User: A tyrosine on a helix marks the site in question on this target, an FCP1 homology domain-containing protein. The binder is a 76-residue minibinder.

Target sequence: MGGLIPRKKENICVDFDGVLNDYQGYDGDNLGRPRPGAKEFLEKLSKKYNVIIFSARNYTKIIPWLNKHNLQTYVHNVTGFKPAKVKCFVDDRAIQFDGDYDETLERISNFRTYWEEDG

Starting binder: QELQVDEKNLSQVLRLFKNNVREDRNKEEEIAKILEGIELYHIFEAEDQGLSPEAGRAYFEKHRDSYRAMLLAQVQ

In silico complex, binder last:
Amino acid sequence: MGGLIPRKKENICVDFDGVLNDYQGYDGDNLGRPRPGAKEFLEKLSKKYNVIIFSARNYTKIIPWLNKHNLQTYVHNVTGFKPAKVKCFVDDRAIQFDGDYDETLERISNFRTYWEEDG
Amino acid sequence: QELQVDEKNLSQVLRLFKNNVREDRNKEEEIAKILEGIELYHIFEAEDQGLSPEAGRAYFEKHRDSYRAMLLAQVQ
């Protein structure tokens, strides 16, 4: 009965600004409110994966914010350093590289986040 | 009025802060930053209870050395 060692969950990196909070551009230390659906997203994700918030924003501000919105229990770690083993990143400022450098340069040139659109 | 600390919430917040105490970084500088974050947590806790930020700061100051000792234990 249970000679098996539980397998480690895979890591998923989730960006903070624009993914978890209602971000409309930098507003100092005002971190905003959670986006609609962010709590359910984190709850579901944490059942299968270690959720790592990967952000340049100071973790000493993010961690109290998580608790204020009852999100802390779904988060494995908050870090400003890229973890070594990550299944994927959830990031509103990302381009998934598919091996085509010229197309990627064009995507960069035209890039906008979803929250930068007017319509 | 005095801050009413939710021990379950505090435990979860401290877990996340402890995870940021890394063996390959400057421990003293990092612990100082974490203590600022714990202070902010208590300030938010006070505000959620309708208290002034000073109530949160006062609780933090009373427990500062205990938090520091806890964080120092993480580097061993």

The first step changes Leu16 to Pro and Asn20 to Asp, both in the binder's first helix. How is a step judged, and how does this one fare?

Advisor: Every structure here is computed, and every effect on binding is estimated from the modelled interface, not measured. Each step makes substitutions in the baseline, the best binder so far, and is compared with it.

This pair is disfavored by the calculation. Neither the starting binder nor the variant is placed reliably on the target, so contacts cannot explain why. Proline may disturb the helix, but its effect cannot be separated from the aspartate's.

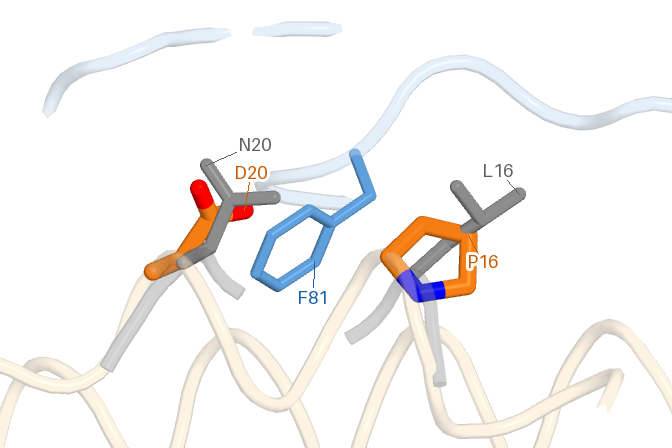
Leu16 to Pro and Asn20 to Asp with target Phe81, the old binder laid onto the new pose; old side chains are gray, new ones orange and target residues blue. Only one of the repeated predictions is pictured each time, with dashes for its possible hydrogen bonds; a bond that most other predictions lack is treated as absent in the text.

User: What about Asn19 to Tyr in the first helix, with Glu30 to Lys in the second?

Advisor: Together they are predicted to be deleterious. One replaces a small amide with an aromatic ring and the other reverses a charge, but with no dependable pose, the cause is unclear.

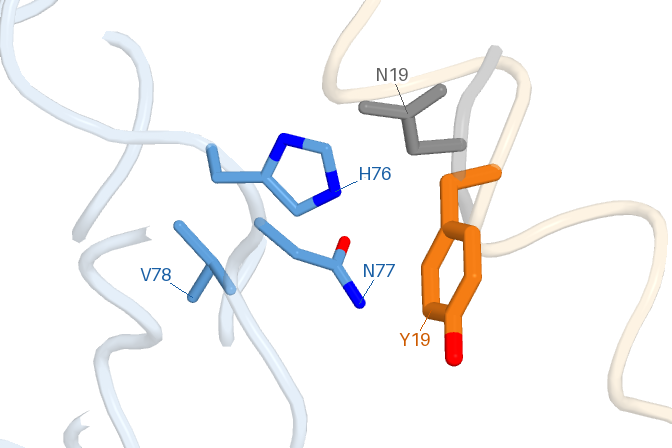
Asn19 to Tyr, with target His76, Asn77 and Val78.

User: And Arg15 to Glu in the first helix, plus Leu40 to Asn in the second?

Advisor: That step is predicted to be harmful. A positive side chain turns negative and a hydrophobic one turns polar. The binder's placement stays uncertain, and either change could be responsible.

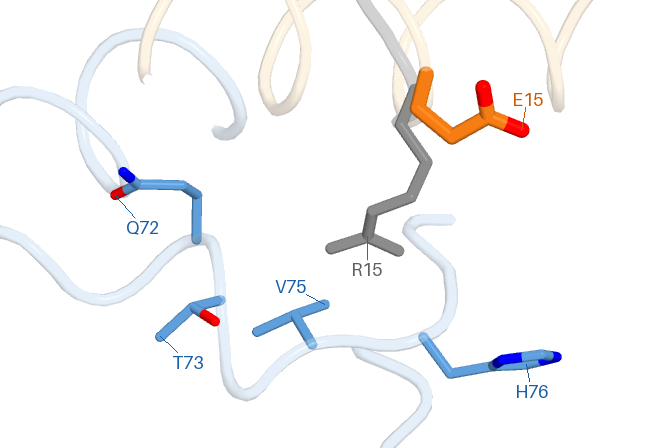
Arg15 to Glu, with target Gln72, Thr73, Val75 and His76.

User: How does Ile34 to Glu do alone, in the second helix?

Advisor: It is predicted to be damaging. A charge in place of a branched hydrocarbon might upset the binder's own packing, though there is no trustworthy interface to interpret.

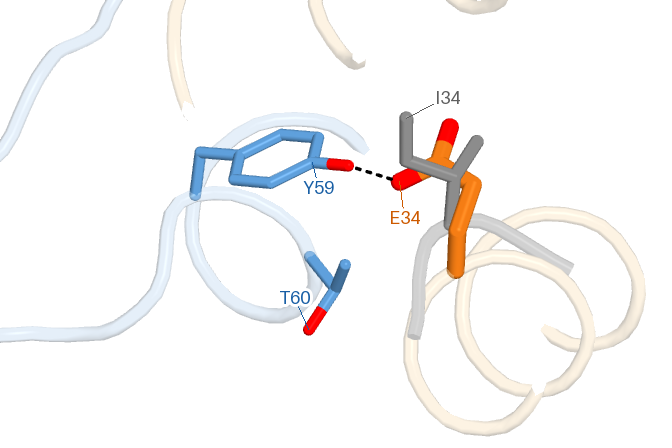
Ile34 to Glu, with target Tyr59 and Thr60.

User: Suppose the substitutions are Asn19 to Pro and Glu30 to Arg.

Advisor: The pair is predicted to be neutral, and the starting binder remains the baseline. Proline usually strains a helix, but a tie between two uncertainly placed designs says little about what these positions accept.

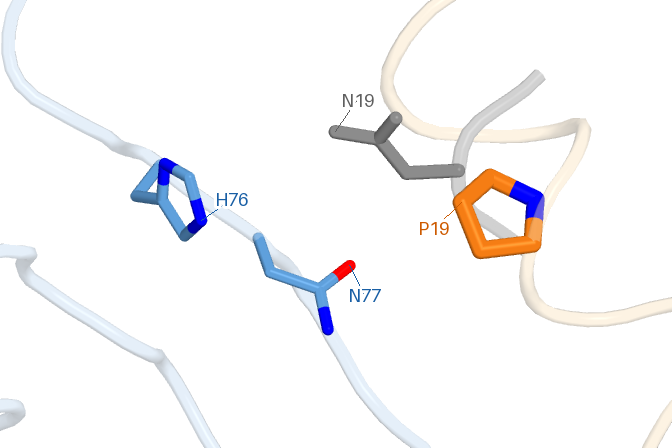
Asn19 to Pro, with target His76 and Asn77.

User: What does Phe17 to Arg do in the first helix?

Advisor: The calculation disfavors it. Trading an aromatic ring for a flexible, charged chain may remove useful hydrophobic surface, although neither model is firm enough to show that.

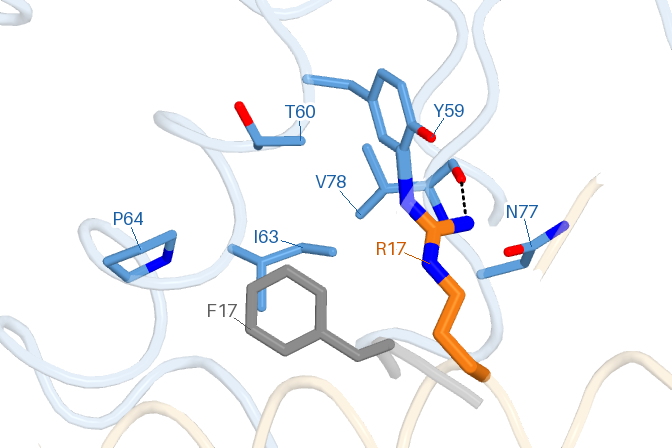
Phe17 to Arg, with target Tyr59, Thr60, Ile63, Pro64, Asn77 and Val78.

User: And Arg22 to Leu, further along that helix?

Advisor: This substitution is predicted to be deleterious. Leucine removes a charge and generally suits helices, but the binder still finds no convincing position, so the loss goes unexplained.

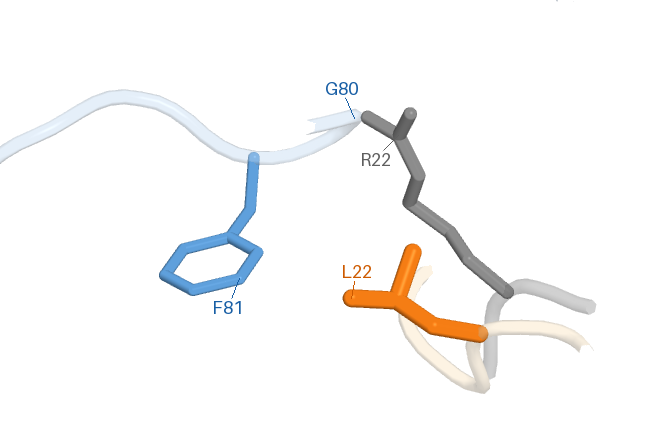
Arg22 to Leu, with target Gly80 and Phe81 and the old binder overlaid on the new pose.

User: What about Asn9 to Asp with Arg15 to His, both in the first helix?

Advisor: They are predicted to be harmless, with no gain, and are not kept. Both make the helix more negative overall, and the docking remains unresolved.

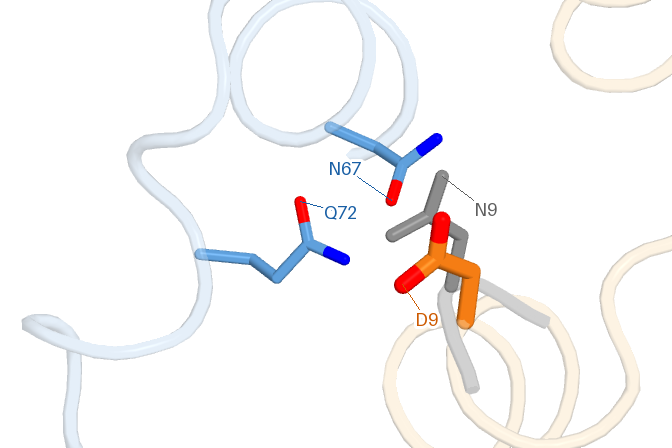
Asn9 to Asp, with target Asn67 and Gln72.

User: How do Phe17 to Met and Leu40 to Phe fare?

Advisor: The combination is predicted to be harmful. Both positions stay hydrophobic, with a ring lost from the first helix and one added to the second. Shape may matter, but no reliable contacts are available to confirm it.

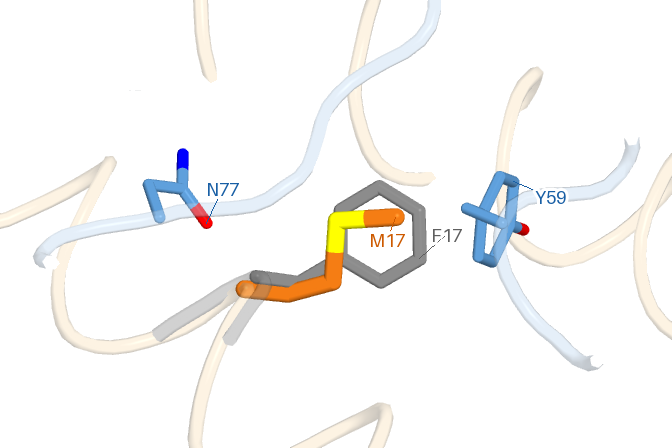
Phe17 to Met, with target Tyr59 and Asn77 and the old binder overlaid on the new pose.

User: Next come Asn20 to Gln and Asp24 to Asn, in the first helix.

Advisor: This step is predicted to be beneficial and becomes the baseline. The binder now has a credible pose, in which Gln20 lies against target Tyr59 and hydrogen-bonds to the backbone of target Val78. Binder Asn24 makes no consistent contact in this model. Glutamine's extra carbon may provide the reach, but removing the negative charge at position 24 could also contribute.

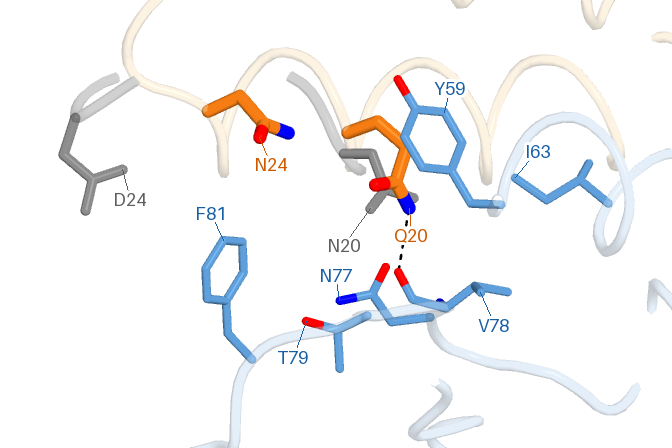
Asn20 to Gln and Asp24 to Asn, with target Tyr59, Ile63, Asn77, Val78, Thr79 and Phe81.

User: On that baseline, what happens with Arg15 to Gln and Leu16 to Met?

Advisor: They are predicted to be damaging. In the baseline, Arg15 hydrogen-bonds to the target backbone at Gln72, Val75 and His76, while Leu16 nestles against target Ile63, Val75 and Asn77. With both replaced, the pose becomes uncertain again. Either the shorter, uncharged glutamine or the more flexible methionine could be the cause.

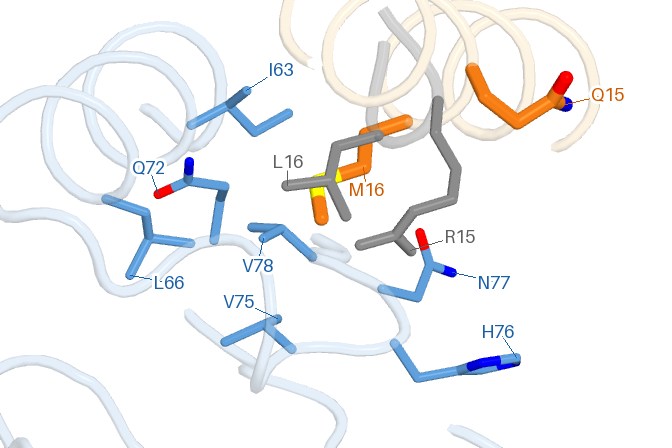
Leu16 to Met and Arg15 to Gln, with target Ile63, Leu66, Gln72, Val75, His76, Asn77 and Val78.

User: And Arg15 to Asp by itself?

Advisor: It is strongly disfavored by the calculation. Arginine's bonds to the target backbone give way to a model with no reliable placement. Backbone carbonyls accept hydrogen bonds, which arginine donates from the end of a long chain. Aspartate is short, negative and unable to donate them, a likely reason for so large a loss.

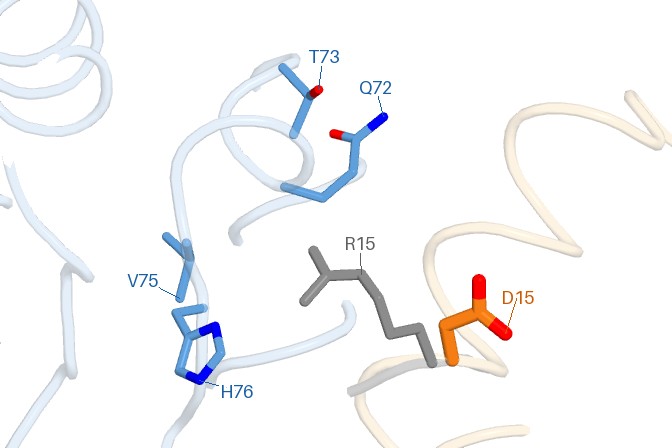
Arg15 to Asp, with target Gln72, Thr73, Val75 and His76.

User: What about Arg25 to Gly, in the loop after the first helix?

Advisor: That is predicted to be highly advantageous, and it is carried forward. Neither residue keeps a contact with the target, so the effect looks indirect. Elsewhere, binder Arg22 comes to rest on target Phe81, and binder Glu30 leaves target Tyr59. Glycine allows unusual backbone angles and may let the helices settle differently, though the contacts alone do not account for the size of the gain.

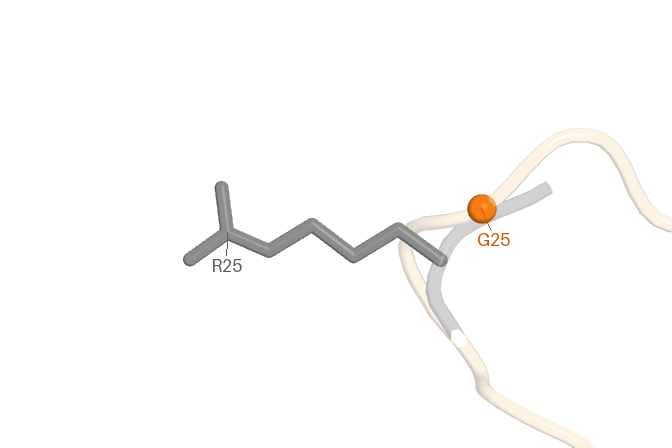
Arg25 to Gly, with no target residue close enough to be drawn.

User: How does Arg15 to Gln do alongside Glu47 to Gln, in the second helix?

Advisor: The calculation disfavors the pair. Gln15 loses arginine's bonds to the backbone of target Gln72, Val75 and His76, and Gln47 loses glutamate's glancing contact with target Lys68. Binder Gln12 gains hydrogen bonds to target Gln72 and Thr73, apparently without compensating. The missing arginine is the likelier cause, although this step does not isolate it.

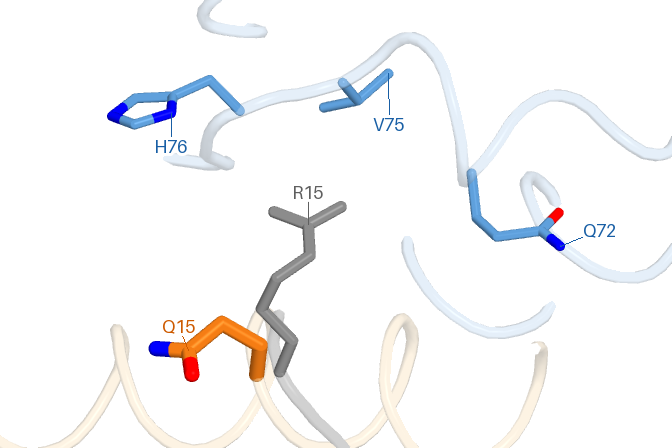
Arg15 to Gln, with target Gln72, Val75 and His76.

User: What of Lys33 to Arg and Leu40 to Ala, both in the second helix?

Advisor: They are predicted to be severely deleterious. Position 33 keeps its charge and shifts from target Tyr59 to Thr60. Leu40 covers target Lys61 and Pro64 in the baseline, whereas Ala40 holds on to neither. Alanine is probably too short to span the gap, though the arginine may share the blame.

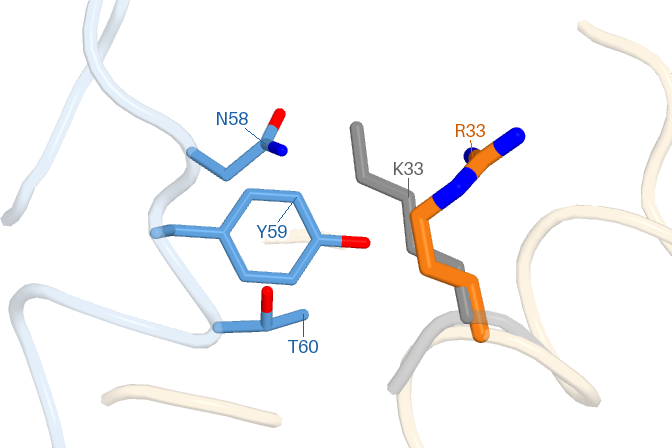
Lys33 to Arg, with target Asn58, Tyr59 and Thr60.

User: And Asn9 to Pro?

Advisor: It is predicted to be very harmful. Asn9 sits against target Asn67 and hydrogen-bonds to target Gln72, while the proline variant cannot be placed with confidence. Proline lacks both the side-chain amide and a backbone NH, so it may cost that bond and alter the helix as well.

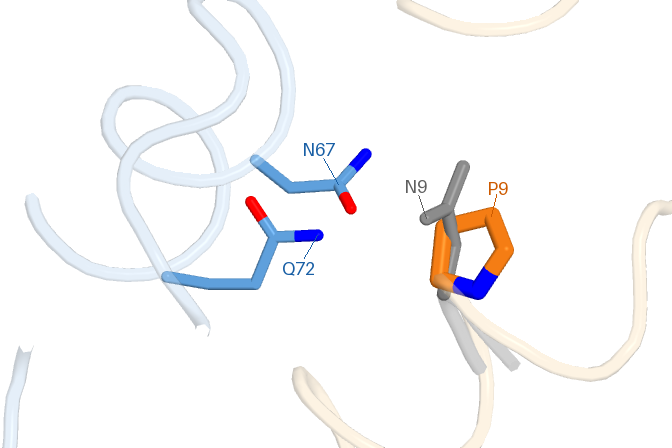
Asn9 to Pro, with target Asn67 and Gln72.

User: What happens with Gln20 to Met in the first helix and Tyr41 to Phe in the second?

Advisor: This step is favored by the calculation, and both substitutions join the baseline. Met20 gives up glutamine's hydrogen bond to target Val78, but lies across target Tyr59, Thr60, Ile63 and Val78, and its backbone hydrogen-bonds to target Asn77. Phe41 meets target Pro64 and Asn67 just as tyrosine does, so those contacts seem not to need the hydroxyl.

Nearby, binder Gln12, Val13 and Leu16 gain contacts with target Thr73, Ile63 and His76, respectively. Binder Arg15 loses its bond to target His76, and binder Phe17 leaves target Tyr59 and Thr60. A flexible, nonpolar methionine plausibly suits this largely hydrophobic patch, but the credit belongs to the pair.

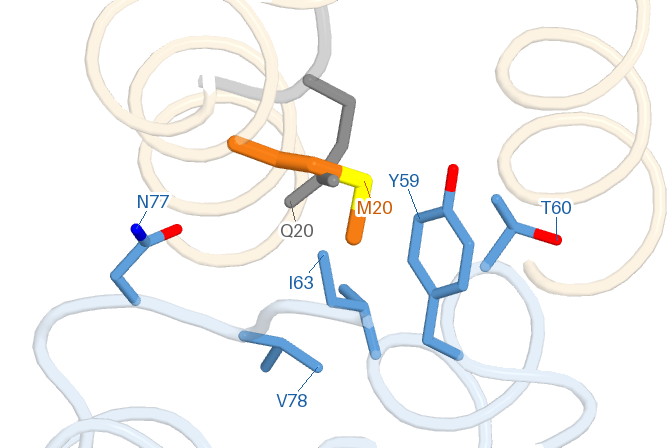
Gln20 to Met, with target Tyr59, Thr60, Ile63, Asn77 and Val78.

User: And Asn26 to Leu, in the loop?

Advisor: It is predicted to be helpful and is kept. Asn26 only grazes target Tyr59, and Leu26 has no lasting target contact. Binder Lys33 gains a contact with target Thr60 as binder Met20 loses its own. The loop may be adjusting how the helices sit, but these contacts do not clearly explain the gain.

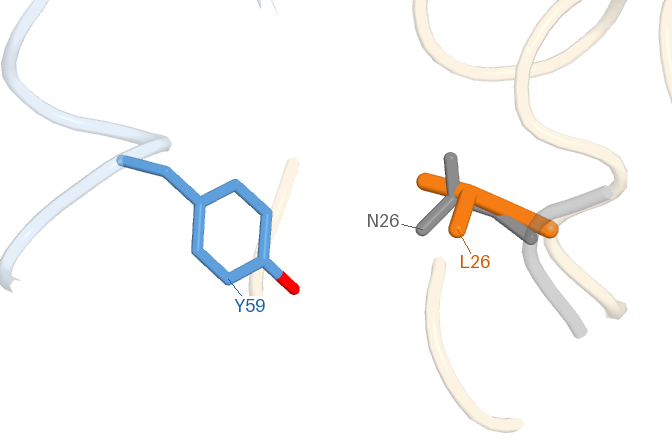
Asn26 to Leu, with target Tyr59.

User: Which design is best overall?

Advisor: The current baseline, which the calculation favors far above the start and places confidently on the target. It carries Asn20 to Met (by way of glutamine), Asp24 to Asn, Arg25 to Gly, Asn26 to Leu and Tyr41 to Phe.

Final binder: QELQVDEKNLSQVLRLFKNMVRENGLKEEEIAKILEGIELFHIFEAEDQGLSPEAGRAYFEKHRDSYRAMLLAQVQ

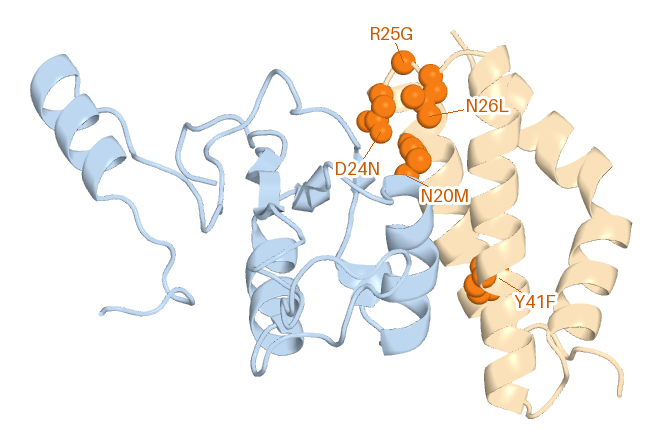
The whole final complex, with the target pale blue, the binder pale orange and side chains that differ from the start as orange spheres.

User: So what does this target want from a binder?

Advisor: The predictions favor a hydrophobic center bordered by hydrogen bonds. From the binder's first helix, Val13, Leu16, Phe17 and Met20 gather around target Ile63, with the methionine also reaching target Tyr59 and Val78. From the second, bulky Leu40, Phe41 and Phe44 cover target Pro64, while Lys33 meets target Thr60.

At the border, the models favor a long, positive donor at position 15, where arginine bonds to the backbone of target Gln72 and Val75. Small amides serve elsewhere: binder Asn9 bonds to target Gln72, Asn19 to the backbone of target His76, and Asn24 now to target Asn77 and the Val78 backbone. Binder Glu23 also bonds to target His76. Several of these roles rest on the final model alone. In the loop, glycine at 25 and leucine at 26 are favored without steady target contacts.

The calculations argue against aspartate at 15, proline at 9, arginine at 17, leucine at 22 and glutamate at 34. Paired steps also caution, less directly, against glutamine at 15 and against replacing Leu16 or Leu40.